The target is bacterial holo-[acyl-carrier-protein] synthase.

Target sequence: MAVIGVGIDVCDLDRFAASMERTPGLRDRLFTPAEAARPLASLAARFAAKEALAKALGAPAGLAWHDAEVFSEESGRPRFDLRGTVRARADQLGVVHVHVSLSHDAGIASAVVVLES

Starting minibinder: SLRELRVRLVTRAINELYPELSEDEKEKLADEVVKIGELGILADVPSDEDYNIAKNYVFNLGPPQ

Co-folded model of the target and the binder:
């Protein structure tokens, strides 16, 4: 097993909230129906996670935000469910395991993604 | 400025991905993409990675296909 890619991203909670209020429909463009019901801070962290994942995949064009769904295991641990455009890219790179960690504190949401073969 | 660089990147991406849109439609899309992109783009110096990120924003916020 080898590390294929790493990505990190941060998202300002106040700016995220302002954008959601200012742009009706943005929530549905960024998030799947399963994700969209979560509290704002949780959504900001998931946005950061999708950005971090894109960086870890080498930031290719054509990645659909809905193809990278974040869900929580029973333990509360976040996981990615990769589909469509994102799954195809991950497969192209030989990704077998996707690791994600989320945090939000002090007005910042953050995420780190590690991709392994 | 950093904003001007982002507007240029987004405009290039729109012209590449949606050349058929009218100038008015392109302008509206560019404005939306720049506002939303400012959430996640912690701009440094523009690179090839920044252009692909801009294209992904345009791809996800543009016309449904």
């Amino acid at each position: 097993m080898a590390v294929i890619g790493v990505g990190i991203d941060v998202c300002d909670l106040d700016r995220f909230a302002a954008s959601m209020e200012r742009t009706p429909g943005l929530r549905d463009r960024l998030f799947t129906p399963a994700e969209a019901a979560r509290p704002l801070a949780s959504l900001a962290a998931r946005f950061a996670a999708k950005e971090a994942l894109a960086k870890a995949l080498g930031a290719p064009a054509g990645l659909a935000w809905h193809d990278a769904e974040v869900f929580s295991e029973e333990s509360g641990r976040p996981r990615f469910d990769l589909r469509g455009t994102v799954r195809a890219r991950a497969d192209q790179l030989g990704v077998v395991h996707v690791h994600v960690s989320l945090s939000h504190d002090a007005g910042i949401a953050s995420a780190v993604v590690v991709l392994e073969s | 400025s950093l904003r001007e660089l982002r507007v240029r990147l987004v405009t290039r991406a729109i012209n590449e991905l949606y050349p058929e849109l009218s100038e008015d439609e392109k302008e509206k899309l560019a404005d939306e993409v720049v506002k939303i992109g400012e959430l996640g783009i912690l701009a440094d110096v523009p690179s090839d990675e920044d252009y692909n990120i801009a294209k992904n924003y345009v791809f996800n916020l543009g016309p449904p296909q």

All structures and binding effects described here come from computational prediction, and none from laboratory measurement.

## Variant 1

Problem: The starting minibinder is the first template, the design to beat. What do I53A and L61F do in its third helix?

Solution: The pair is predicted to be damaging, so the template stays. Binder I53 only grazes target A59, while L61 rests on target W65 and hydrogen-bonds through its backbone to target R29. The variant cannot be placed reliably, leaving the cause unclear.

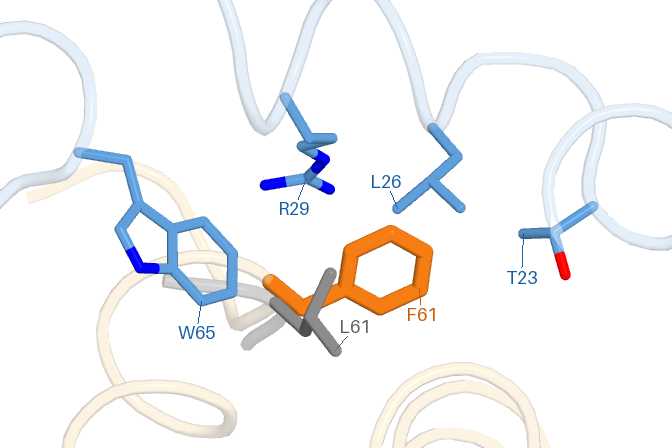
L61F is shown with the old side chain gray, the new one orange, and target T23, L26, R29 and W65 blue. In every panel, a dashed line is a polar contact in that particular model; the discussion ignores those that don't recur across predictions.

## Variant 2

Problem: How does the binder respond to G40Y in a loop and K55F in helix 3?

Solution: Computed binding goes down sharply, and both are discarded. In the template, G40 lightly touches target D9, F47 and E51, and binder K55 leans on target A61. No dependable binding mode emerges for the variant. Tyrosine may crowd the space glycine occupies, though K55F could also contribute.

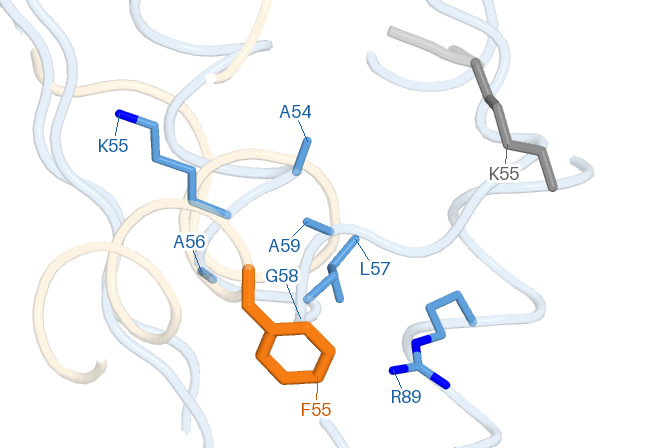
Binder K55F is overlaid on the template's pose, with target A54, K55, A59 and R89.

## Variant 3

Problem: What follows from combining E38K, L42E, N52H and Y57D?

Solution: The variant underperforms in silico and is set aside. In the template, E38 hydrogen-bonds through its backbone to target R15, N52 bonds to target A59, and L42 has no regular partner. Binder Y57 bonds to target E51 and lies against target W65. The new contacts are uncertain, but aspartate there removes the ring and could repel E51.

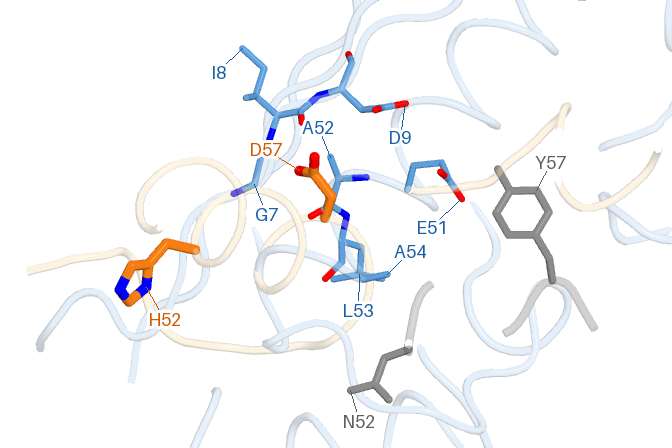
Y57D and N52H are superimposed on the template's pose, with target D9, E51 and A54.

## Variant 4

Problem: How do E32S and L39R in helix 2 fare with N56H and N60D in helix 3?

Solution: They are computed to be strongly unfavorable, and none is kept. Template E32 merely brushes target T23, but L39 nestles among target R15, F16, S19 and F47. Binder N56 and N60 hydrogen-bond to the target backbone between P60 and W65. The variant has no trustworthy placement; plausibly, arginine clashes electrostatically with target R15 while losing the amides disrupts those bonds.

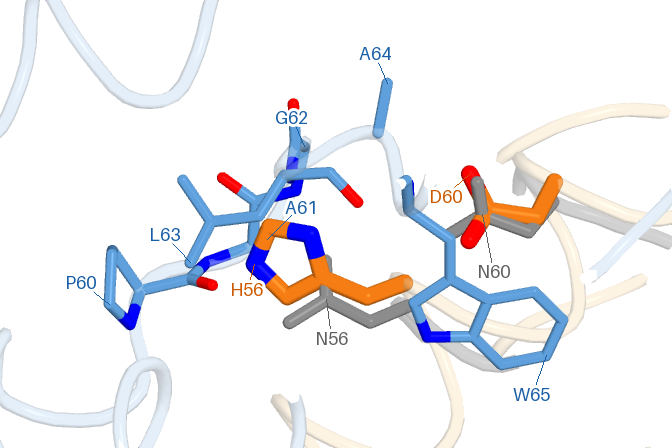
N60D and N56H are laid over the template's pose, with target P60 through W65.

## Variant 5

Problem: What happens with K35D, L39Q, P46E and N52E?

Solution: This variant is predicted to bind far more tightly and becomes the template. In helix 2, K35 only skims target S19 and R22, whereas D35 forms a salt bridge with R22. Q39 retains leucine's contact with target R15 and adds hydrogen bonds to target S19 and the F16 backbone. Binder I36 also gains target F16 and F47 as packing partners.

Position 46 stays out of steady contact, E52 gives up asparagine's bond to target A59, and binder N56 loses its bonds to target P60 and G62. Better charge and polar matching along helix 2 probably outweighs these losses, although no substitution is tested alone.

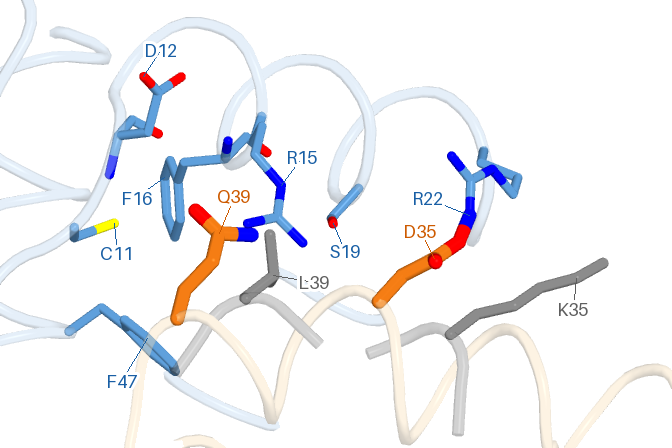
L39Q and K35D appear with target R15, F16, S19, R22 and F47.

## Variant 6

Problem: Where do D35M, Y57R, F59W and G62A take the new template?

Solution: Computed binding falls steeply, so all four are dropped. Methionine cannot sustain D35's salt bridge to target R22, and arginine removes the Y57 ring that rests on target E51 and W65. Template F59 touches target G62, while the binder's own G62 bonds to target R29. Without a credible model of the complex, these effects cannot be separated.

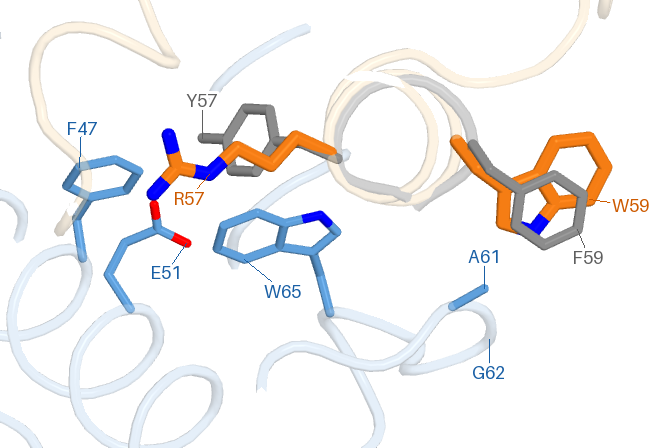
Y57R and F59W are overlaid on the template's pose, with target E51, G62 and W65.

## Variant 7

Problem: What is the effect of N56S and Y57F, neighbors in helix 3?

Solution: The variant is predicted to bind more weakly, and the template stands. N56 bonds to the backbone of target A59 and contacts target P60 and A61; the shorter serine engages only A61, bonding to its backbone. Phenylalanine keeps target W65 but lacks tyrosine's hydroxyl and loses target E51, against which binder I41 also stops packing. Either substitution could explain the decline.

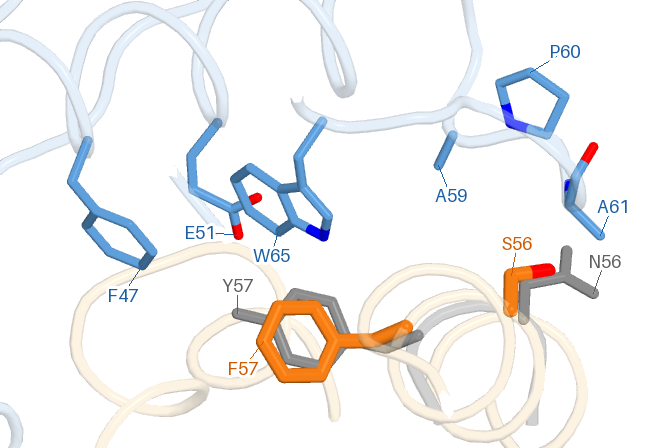
N56S and Y57F are drawn with target E51, A59, P60, A61 and W65.

## Variant 8

Problem: How do T11S in helix 1 and G62K in the binder's tail affect binding?

Solution: The pair is predicted to be advantageous and is carried forward. Position 11 has no steady target contact either way. Binder G62 makes a backbone hydrogen bond to target R29, whereas K62 puts a positive charge near that arginine. Binder Y57 also loses its bond to target E51. These contacts do not explain the gain.

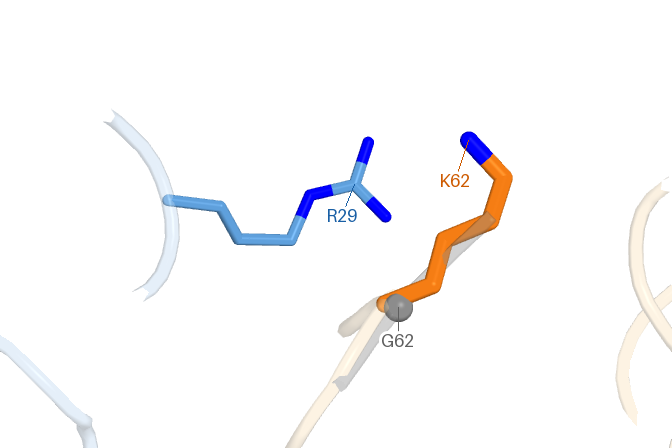
Binder G62K is shown with target R29.

## Variant 9

Problem: What comes of pairing Q39K with F59Y?

Solution: The variant underperforms badly in silico and is not retained. Template Q39 bonds to target F16 and S19 while lying against target R15, and F59 contacts target G62. The variant's placement is unresolved, but lysine lacks glutamine's ability to both donate and accept hydrogen bonds, and R15 may repel it.

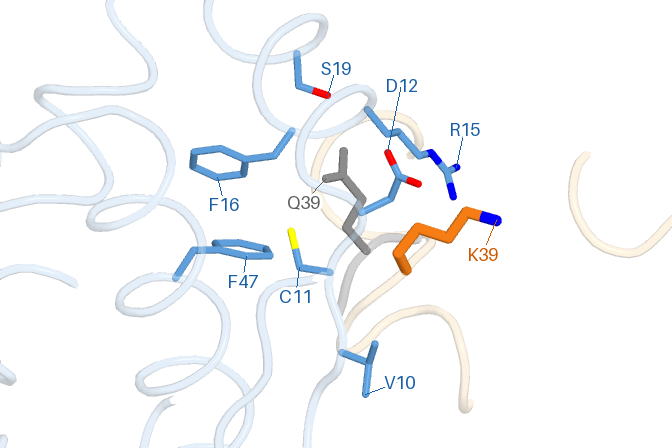
Q39K is superimposed on the template's pose, with target R15, F16, S19 and F47.

## Variant 10

Problem: What do L29F in helix 2 and A54V in helix 3 do?

Solution: Computed binding goes up, and both join the template. Neither original residue contacts the target steadily, and afterward only F29 grazes it, at target R29. Elsewhere, binder E32 gains a salt bridge to that arginine, the K62 backbone bonds to it, and Y57 recovers its bond to target E51. The larger hydrophobic side chains may help indirectly by settling the binder's helices.

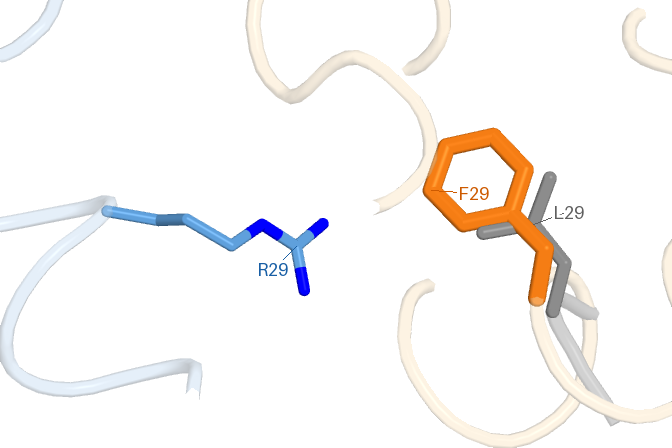
Binder L29F appears with target R29.

## Variant 11

Problem: How does the template take G40H together with N56D?

Solution: These are predicted to be severely damaging, and neither is adopted. Template G40 sits close to target D9, F47, E51 and K55, and N56 bonds to the backbone of target A59. No reliable arrangement is found for the variant. Histidine may be too bulky, like tyrosine earlier, while aspartate loses asparagine's hydrogen-bond donor.

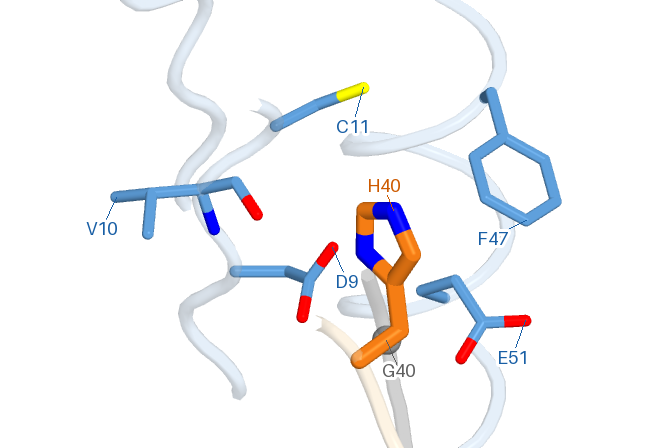
G40H is drawn with target D9, F47 and E51.

## Variant 12

Problem: What results from Q39D and K62R?

Solution: Much weaker binding is predicted, leaving the template unchanged. The variant's contacts are indeterminate. Aspartate might seem suited to nearby target R15, but it is shorter than Q39 and may fail to reproduce the bonds to target F16 and S19. K62R, at a position whose backbone bonds to target R29, could share responsibility.

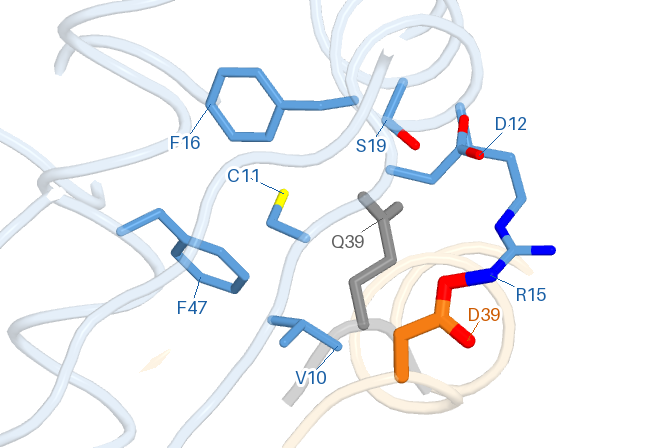
Q39D is shown with target R15, F16, S19 and F47.

## Variant 13

Problem: How do E32T in helix 2 and I41Y in the following loop perform?

Solution: They are computed to be highly unfavorable and are left behind. T32 touches target L26 but forfeits glutamate's contact with target T23 and salt bridge to target R29. Y41 keeps the backbone bond to target E51, yet its packing shifts from target E51 and K55 to A54 and A59. Both the lost charge pair and the larger ring may matter.

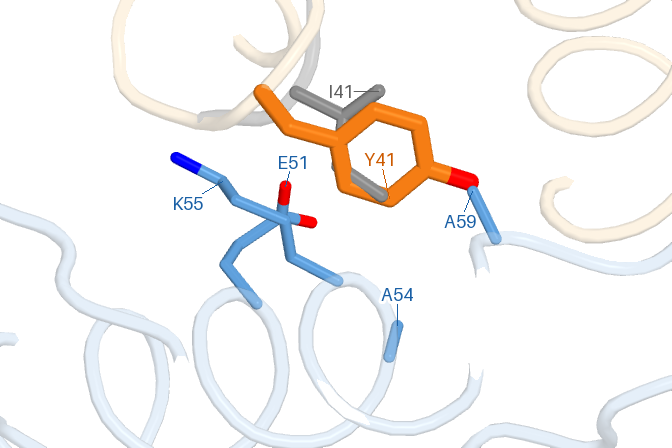
I41Y appears with target E51, A54, K55 and A59.

## Variant 14

Problem: What happens when I36E accompanies K62R?

Solution: Computed binding drops greatly, so the template remains. From helix 2, I36 covers target F16, L26 and F47, a hydrophobic patch where burying a carboxylate should be costly. That explanation is tentative: the variant has no convincing docked position, and K62R, beside target R29, is never tested alone.

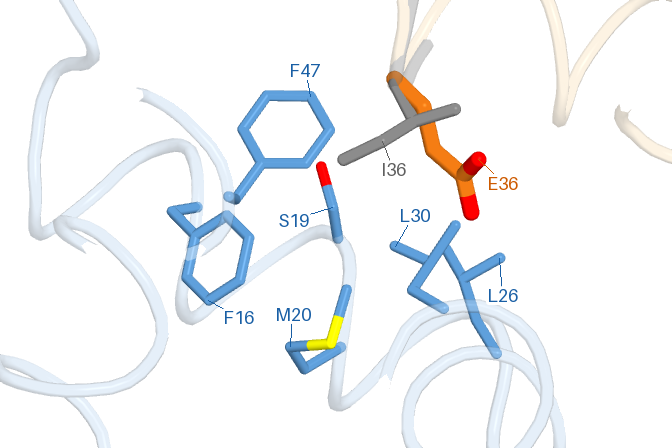
I36E is laid over the template's pose, with target F16, M20, L26, L30 and F47.

## Variant 15

Problem: What do F59L and P64I do near the binder's C-terminus?

Solution: The variant underperforms in silico, and neither substitution is kept. F59 lies against target G62, whereas leucine only brushes target A61 and G62. Proline and isoleucine at position 64 both contact target R29. A flat ring may cover the glycine better, though removing proline could also loosen the tail.

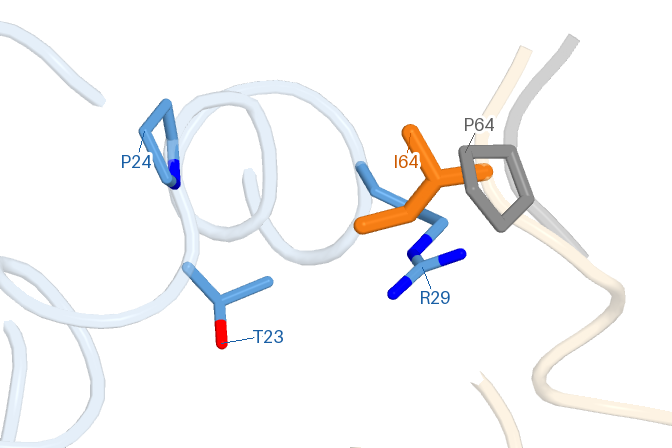
P64I is drawn with target T23, P24 and R29.

## Variant 16

Problem: How does the combination of I41L, E49D, F59A and L61F fare?

Solution: It is predicted to bind more weakly and is passed over. L41 retains the backbone bond to target E51 and contact with target K55, but trades packing against E51 for target A59. Position 49 has no steady partner either way, and binder A59 loses phenylalanine's contact with target G62. F61 meets target L26, L30 and W65 more fully than leucine does, apparently without offsetting the other changes.

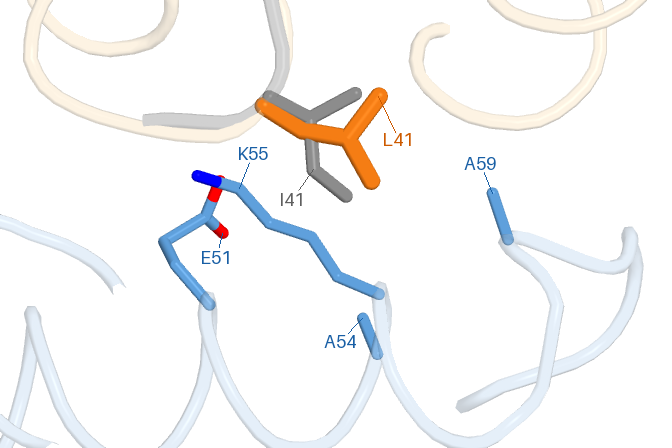
I41L is shown with target E51, A54, K55 and A59.

## What the predictions favor

The best design overall is variant 10, predicted to bind far more tightly than the start. It carries T11S, L29F, K35D, L39Q, P46E, N52E, A54V and G62K.

Final sequence: SLRELRVRLVSRAINELYPELSEDEKEKFADEVVDIGEQGILADVESDEDYEIVKNYVFNLKPPQ

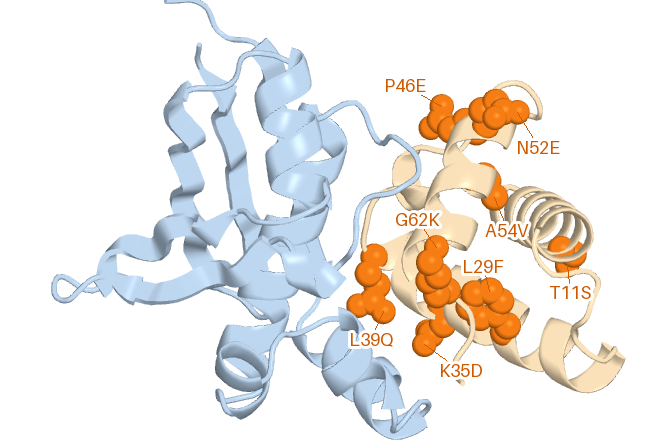
The final complex shows the target in pale blue and the binder in pale orange, with side chains that differ from the start as orange spheres.

Along binder helix 2, the predictions favor acidic residues facing the target's arginines: E32 with R29, D35 with R22, and E38 with R15. Among them, hydrophobic I36 covers target F16, L26 and F47, and the neutral amide of Q39 bonds to target F16 and S19.

In the following loop, they favor tiny G40, isoleucine at 41 against target E51 and K55, and acidic D44 paired with that lysine. In helix 3, the amides N56 and N60 engage the target backbone from A59 to L63, Y57 offers a hydroxyl to target E51 and a ring to target W65, and aromatic F59 covers target G62.

Since every variant combines substitutions, the cautions are inferences. The predictions argue against charge at binder positions 36 and 39, bulky rings at 40 and 41, removing the acids at 32 and 35, and replacing N56, Y57 or F59.